# Fitting a nanobody to a SUKH-3 protein

A phenylalanine sits in a loop of the SUKH-3 domain-containing protein from Clostridium, offering its ring to a would-be binder. The site around it mixes aromatic side chains with charged ones.

The target sequence: MNEKSKEILKEAGWYEGRNIDIDDIVKFCEEGGYEVFPKAREFFKEFGDIIVKKDGYDYHIFNLKEVFAGRQYNGCLSKVIRKVIGEKVLLIGNIYGFMFDLYISESGKIYDDQAYLGENIYEAWDCILETLSTDEDRKRYLLWEEIGLKDAFWEAYNEVYYGDKLRERIINLQQEGLSNKDIAKAINMREEFVVKLATKNK

The starting nanobody: EVQLVESGGGVVQPGGSLRLSCVASRIDIEFRRFAWYRQTPGNQRDWLATIREGDSTYYADSVKGRFTVSRDNAKNTVYLQMNSLRPEDTALYYCRDGLDGYWGQGTLVTVSS

Modelled complex:
Amino acid sequence: MNEKSKEILKEAGWYEGRNIDIDDIVKFCEEGGYEVFPKAREFFKEFGDIIVKKDGYDYHIFNLKEVFAGRQYNGCLSKVIRKVIGEKVLLIGNIYGFMFDLYISESGKIYDDQAYLGENIYEAWDCILETLSTDEDRKRYLLWEEIGLKDAFWEAYNEVYYGDKLRERIINLQQEGLSNKDIAKAINMREEFVVKLATKNK
Amino acid sequence: EVQLVESGGGVVQPGGSLRLSCVASRIDIEFRRFAWYRQTPGNQRDWLATIREGDSTYYADSVKGRFTVSRDNAKNTVYLQMNSLRPEDTALYYCRDGLDGYWGQGTLVTVSS
Repeated sequence: MNEKSKEILKEAGWYEGRNIDIDDIVKFCEEGGYEVFPKAREFFKEFGDIIVKKDGYDYHIFNLKEVFAGRQYNGCLSKVIRKVIGEKVLLIGNIYGFMFDLYISESGKIYDDQAYLGENIYEAWDCILETLSTDEDRKRYLLWEEIGLKDAFWEAYNEVYYGDKLRERIINLQQEGLSNKDIAKAINMREEFVVKLATKNK
Repeated sequence: EVQLVESGGGVVQPGGSLRLSCVASRIDIEFRRFAWYRQTPGNQRDWLATIREGDSTYYADSVKGRFTVSRDNAKNTVYLQMNSLRPEDTALYYCRDGLDGYWGQGTLVTVSS
């Protein structure tokens, strides 16, 4: 990570060689049903509990109890992103004023809800903290669409969150007389996905 | 294609209230997240409020206690209730789907005596 990102993190309580006790963080994640795999443990030891302020407000939050505000740990899009990239991910923080969650994969790659941010947290910090030039940021912060994963993401998202409810909606539209092609247009999905959901578990 | 249409903007006196609506099409809003932003000319869009999956809500300090984000899944609509409006709340207001990054065209709120 570049020197400007290091200065921002130092103001937020980071220092070179930081290694905090993570037992409470791990317990919180595990109580929510989520394993804290080695790359996530390394992240929390160095960056756990950090809060980066912008204009007096908590803008990037890596204190998980503050992210959840007394609620149980929840993996949010972890199951969706796992389906897209083929490896487990763990929610490690919140960025940009609660707009996006931040995730680390088992291999150490970094994602938010809509994008890939880097091969490791050190690359991702420069994107998160906006310390790159516009041209460099565009090469590093890559939306699902830009890496050819938009359809995979939305299919996984709908499968995890809409599952049986989306299938029921498709069946109801079929009963109303719509073709699967018309249903696909109405719900903004590929026809093949509509057919897949309509026939699942029959 | 996802479409978000904001409405409910207008001219109001200081201390007044407005309710903004964001009607979504081609998506079901129930399991998605949405945020409201505002923008004055020559400035970046400011985040105001977010409603997450499961209806958890979050607010910028500048609007906390005055603004409330909510949704009505049956109407496929996200709301921003704005109370105790001030002249500095004058802006173009946008809703955004947090997963696709789509923006509406915005609705203008003017707070003036």

All structures and outcomes here are predictions, and none draws on a binding measurement. Residues are numbered sequentially along each chain, not by an antibody convention. Each variant is compared with the baseline, the best design so far.

## 1. E53→Q

Problem: Binder E53, in the CDR2 loop, only grazes target Y157. What happens when E53→Q removes its charge?

Solution: Predicted binding is weaker. The variant has no reliable pose, and so faint an original contact does not explain why.

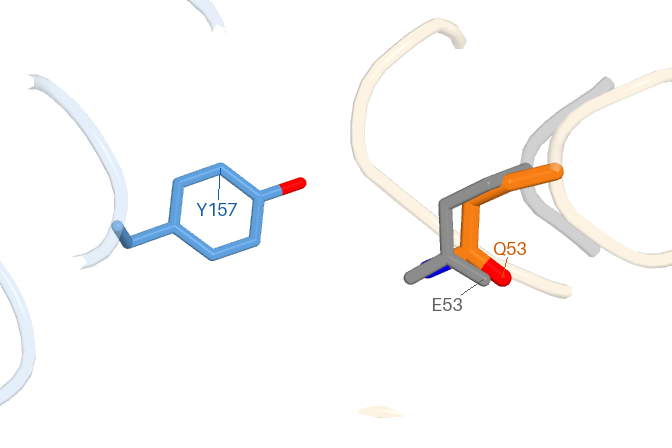
E53→Q near target Y157, with the old side chain gray, the new one orange and the target blue. In every panel, a dashed line is a polar contact in that particular model; a bond that most other predictions lack is treated as absent in the text.

## 2. E53→M

Problem: How does a hydrophobic replacement, E53→M, fare beside the same target ring?

Solution: It too is predicted to bind worse, with no trustworthy placement. Both replacements remove a negative charge, which may matter here.

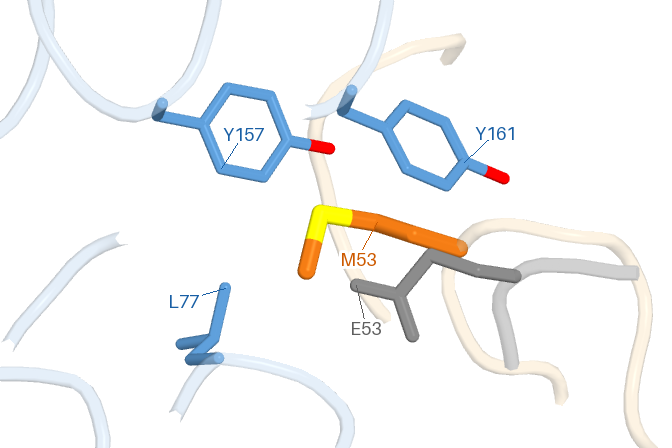
E53→M with target L77, Y157 and Y161.

## 3. R52→Q

Problem: In CDR2, binder R52 forms a salt bridge with target D101 and a hydrogen bond to the backbone of target F98. What does R52→Q do?

Solution: The calculation disfavors it and leaves the pose uncertain. Glutamine probably gives up the salt bridge without offering anything in return.

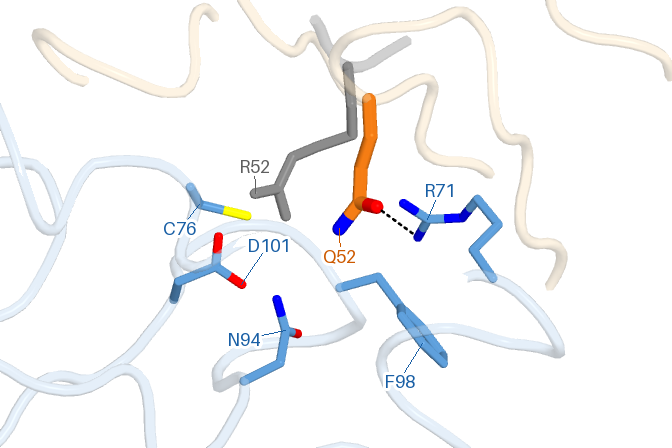
R52→Q with target R71, F98 and D101.

## 4. L99→Q

Problem: Binder L99, in CDR3, rests against target W154. What follows from the polar replacement L99→Q?

Solution: It is predicted to be harmful, and no convincing complex emerges. An amide likely suits the tryptophan ring less well than leucine does.

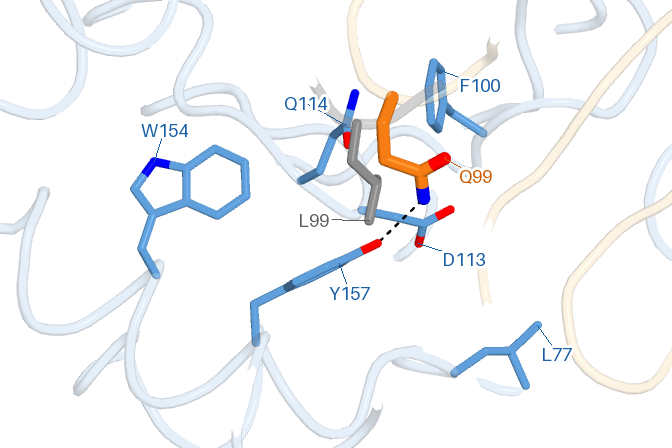
L99→Q with target F100, W154 and Y157.

## 5. D28→W

Problem: Binder D28, in CDR1, makes a salt bridge with target R169. How does D28→W compare?

Solution: Predicted binding is weaker, with no dependable pose. The lost charge pair or the added bulk could be responsible.

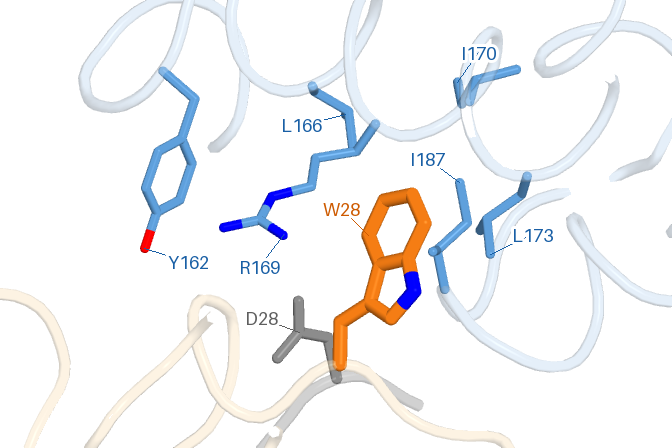
D28→W with target Y162, L166 and R169.

## 6. Replacements in CDR2 and CDR3

Problem: Binder R52 pairs with target D101, and binder L99 leans on target W154. Binder E53 and G98 lie loosely by target Y157 and M99, respectively. What do R52→K, E53→D, G98→F and L99→I do together?

Solution: The variant is predicted to bind worse and cannot be placed with confidence. Three replacements are chemically conservative, but that does not single out the fourth as the cause.

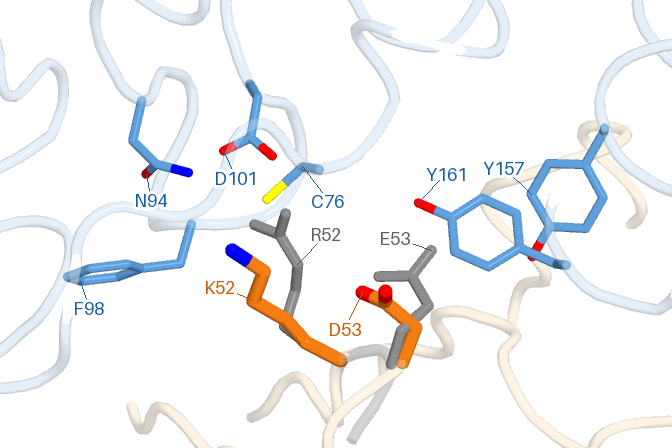
R52→K and E53→D, laid onto the earlier design's pose, with target F98, D101 and Y157.

## 7. Replacements at 30, 31, 58 and 101

Problem: Binder E30 skims target Y162, while binder F31 contacts target Y157 and Y162. Binder Y58 meets target R71 and F98, and binder G101 has no lasting partner. What about E30→Q, F31→Y, Y58→F and G101→H combined?

Solution: The set is disfavored by the calculation. With no reliable pose, the cause remains open, and the starting design is still the baseline.

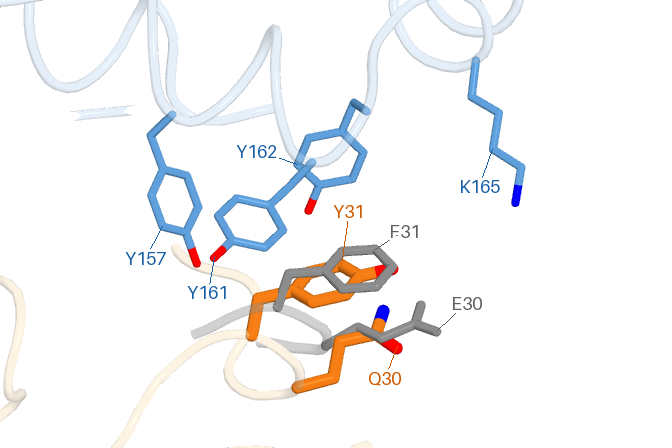
F31→Y and E30→Q with target Y157, Y161 and Y162.

## 8. Replacements at 33, 52, 58 and 101

Problem: Binder R33 (CDR1) and R52 form salt bridges with target D113 and D101, respectively. Binder Y58 (CDR2) hydrogen-bonds to target R71, while binder G101 (CDR3) is unengaged. What comes of R33→K, R52→I, Y58→R and G101→K?

Solution: Predicted binding is much stronger, and all four replacements enter the baseline.

The pose shifts. Binder K33 reaches both target D101 and D113, despite the like charge of target R71 nearby. Binder I52 lies against target R71 and F98, and binder K101 against target L143. Binder R58 touches target F98 and hydrogen-bonds to the target backbone at V67 and A69. The nanobody framework joins in, with Y37 and R45 engaging target Y57.

K33 may take over the old charge pairing of R52, freeing that position for hydrophobic contact, though no single replacement can be given the credit.

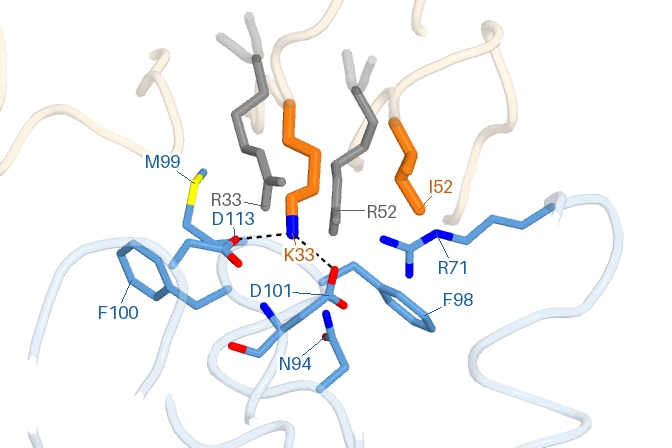
R33→K and R52→I with target R71, F98, D101 and D113.

## 9. G98→H

Problem: Binder G98 makes only glancing contact with target M99, F100, D113 and Q114. What does adding a side chain through G98→H do?

Solution: It is predicted to be helpful and is carried forward. The histidine nestles against target M99 and F100 and hydrogen-bonds to target D113, so its polar ring plausibly suits this mixed surface. Elsewhere, binder R32 gains a hydrogen bond to target Y157 and binder W47 meets target Y57, while the recent contacts of binder Y37 and R45 disappear.

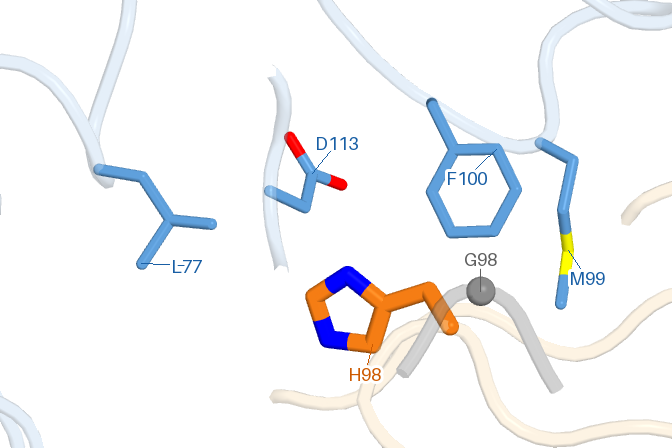
G98→H with target M99, F100 and D113.

## 10. E30→R

Problem: Binder E30, in CDR1, now has no consistent target contact. Does reversing its charge with E30→R matter?

Solution: The variant is predicted to bind better and becomes the baseline. The arginine merely brushes target Y162, so direct contacts do not explain the gain.

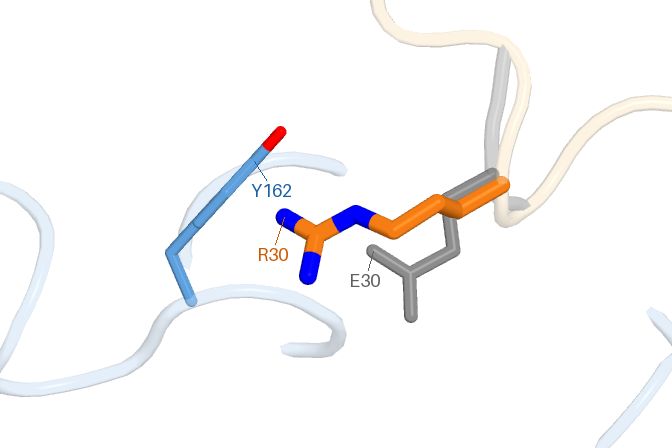
E30→R with target Y162.

## 11. I52→M

Problem: In this baseline, binder I52 sits against target R71. How does the longer, more flexible side chain of I52→M fare?

Solution: It is predicted to be harmless but no real help, so isoleucine stays. Methionine touches target R71 and F98, while binder A35 and A60 lose contact with target M99 and Y57, respectively. These changes may cancel.

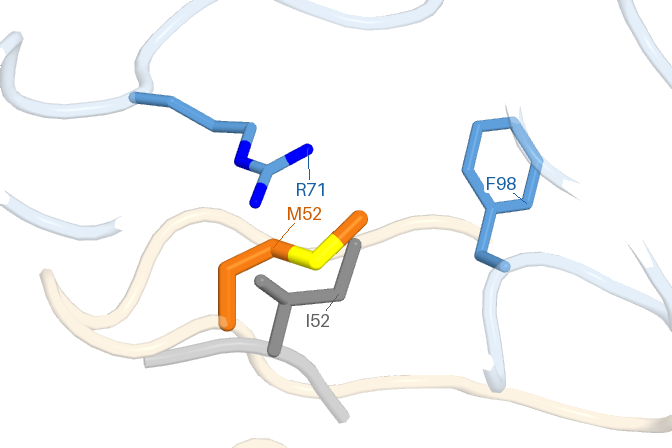
I52→M with target R71 and F98.

## 12. R58→Y

Problem: Binder R58 lies on target F98 and hydrogen-bonds to the backbone of target A69. What if R58→Y restores the original residue?

Solution: Predicted binding is weaker. Tyrosine still meets target F98 but bonds to target R71 instead, and binder E53 loses its contact with target G75. Arginine may be better at reaching the backbone of this target loop.

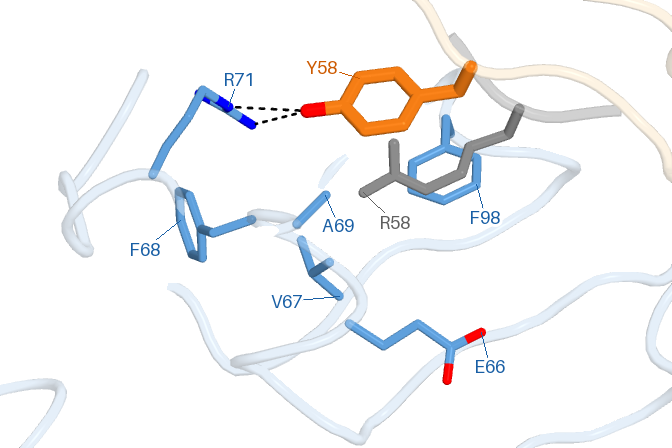
R58→Y with target A69, R71 and F98.

## 13. R32→V

Problem: Binder R32, in CDR1, runs along target W154 and hydrogen-bonds to target Y157. What is the effect of R32→V?

Solution: The calculation strongly disfavors it. Valine scarcely reaches target Y157, and target D113 loses its hydrogen bond with binder H98 and its contact with binder L99. Valine is probably too short for this aromatic patch, and its side chain cannot hydrogen-bond.

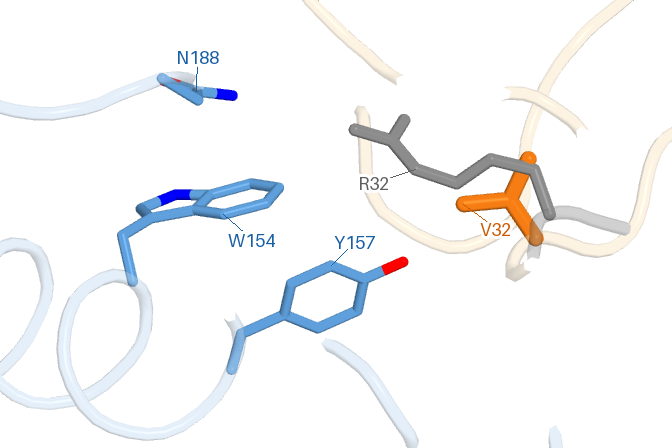
R32→V with target W154 and Y157.

## 14. D97→G

Problem: Binder D97, in CDR3, only skims target M99. What happens when D97→G removes its side chain?

Solution: The variant is predicted to bind worse. The faint contact persists and binder R26 gains one with target L178, but binder H98 now touches target D113 without a hydrogen bond. Glycine may loosen the loop that positions the histidine.

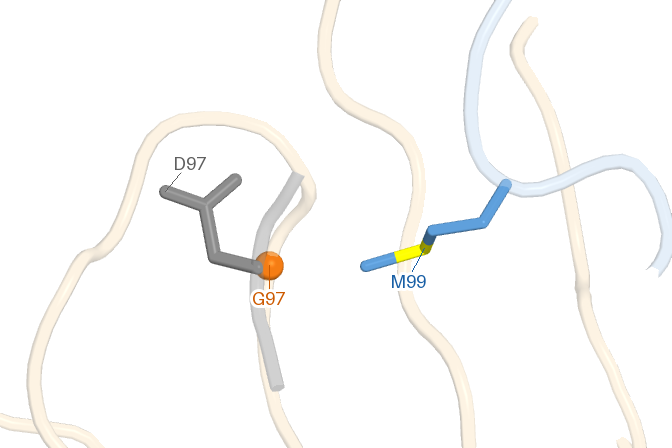
D97→G with target M99.

## 15. L99→G

Problem: Binder L99 now sits among target D113, F153, W154 and Y157. How does L99→G change things?

Solution: Predicted binding is much weaker, and no credible pose remains. Together with the earlier glutamine variant, this suggests that the aromatic cluster needs hydrophobic bulk against it.

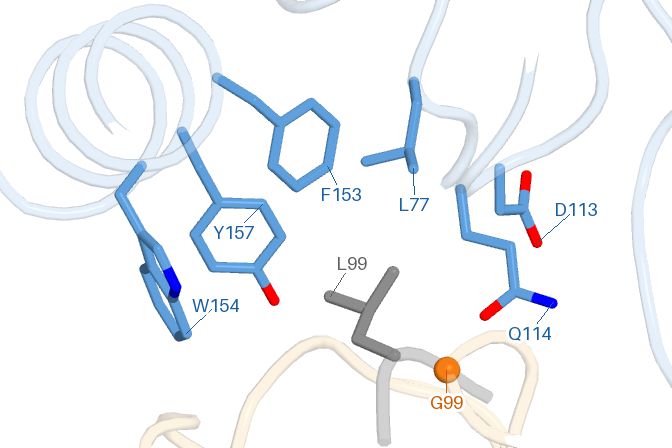
L99→G with target D113, F153, W154 and Y157.

## 16. Replacements in CDR1 and CDR2

Problem: Binder D28 now hydrogen-bonds to target Y162, and binder R32 engages target W154 and Y157. Binder E53 rests on target G75, while binder S56 grazes target A69 and G70. What do D28→Y, R32→L, E53→Q and S56→G do together?

Solution: They are predicted to be very harmful, leaving the placement uncertain. Losing R32 is a plausible contributor, given the valine result, but the effects cannot be separated.

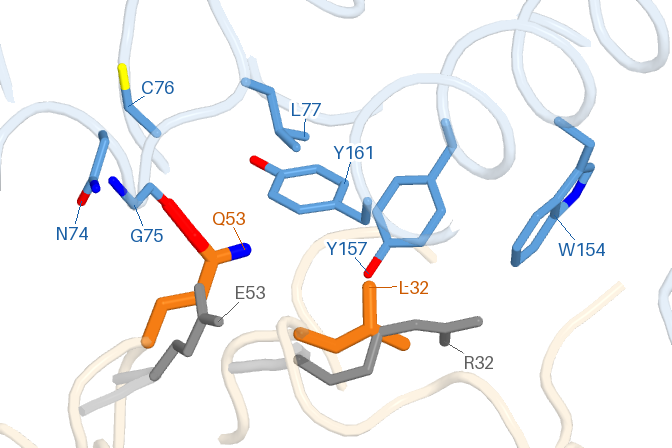
E53→Q and R32→L with target G75, W154 and Y157.

## What this target wants

The best design is variant 10, which carries E30→R, R33→K, R52→I, Y58→R, G98→H and G101→K. It is predicted to bind far better than the start, with a confidently modelled interface.

Its sequence: EVQLVESGGGVVQPGGSLRLSCVASRIDIRFRKFAWYRQTPGNQRDWLATIIEGDSTRYADSVKGRFTVSRDNAKNTVYLQMNSLRPEDTALYYCRDHLDKYWGQGTLVTVSS

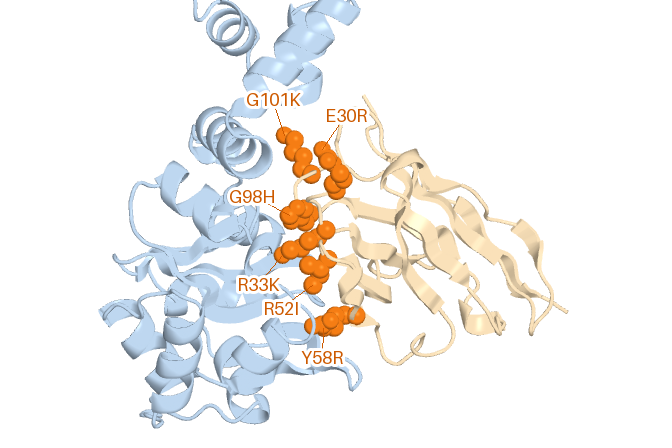
The final complex, with the target pale blue, the binder pale orange and side chains that differ from the start as orange spheres.

The predictions favor covering the target's aromatic helix around W154 and Y157 with a hydrophobic leucine at binder position 99 and a long, hydrogen-bonding arginine at 32. Binder F31 extends that cover to target Y161 and Y162.

The target's acidic residues are met by positive or polar partners. Binder H98 hydrogen-bonds to target D113, binder K33 pairs with target D101 and D113, and binder K101 pairs with target E145, although neither lysine is tested alone. Near target F98 and R71, the calculation prefers arginine to tyrosine at binder position 58 and accepts isoleucine or methionine at 52. It also favors arginine over glutamate at binder position 30, for unclear reasons.

The predictions argue against shrinking binder R32 or L99, making position 99 polar, or putting a bulky ring at 28. They also caution against treating light contacts as expendable, since each replacement tried at binder E53 or D97 is disfavored.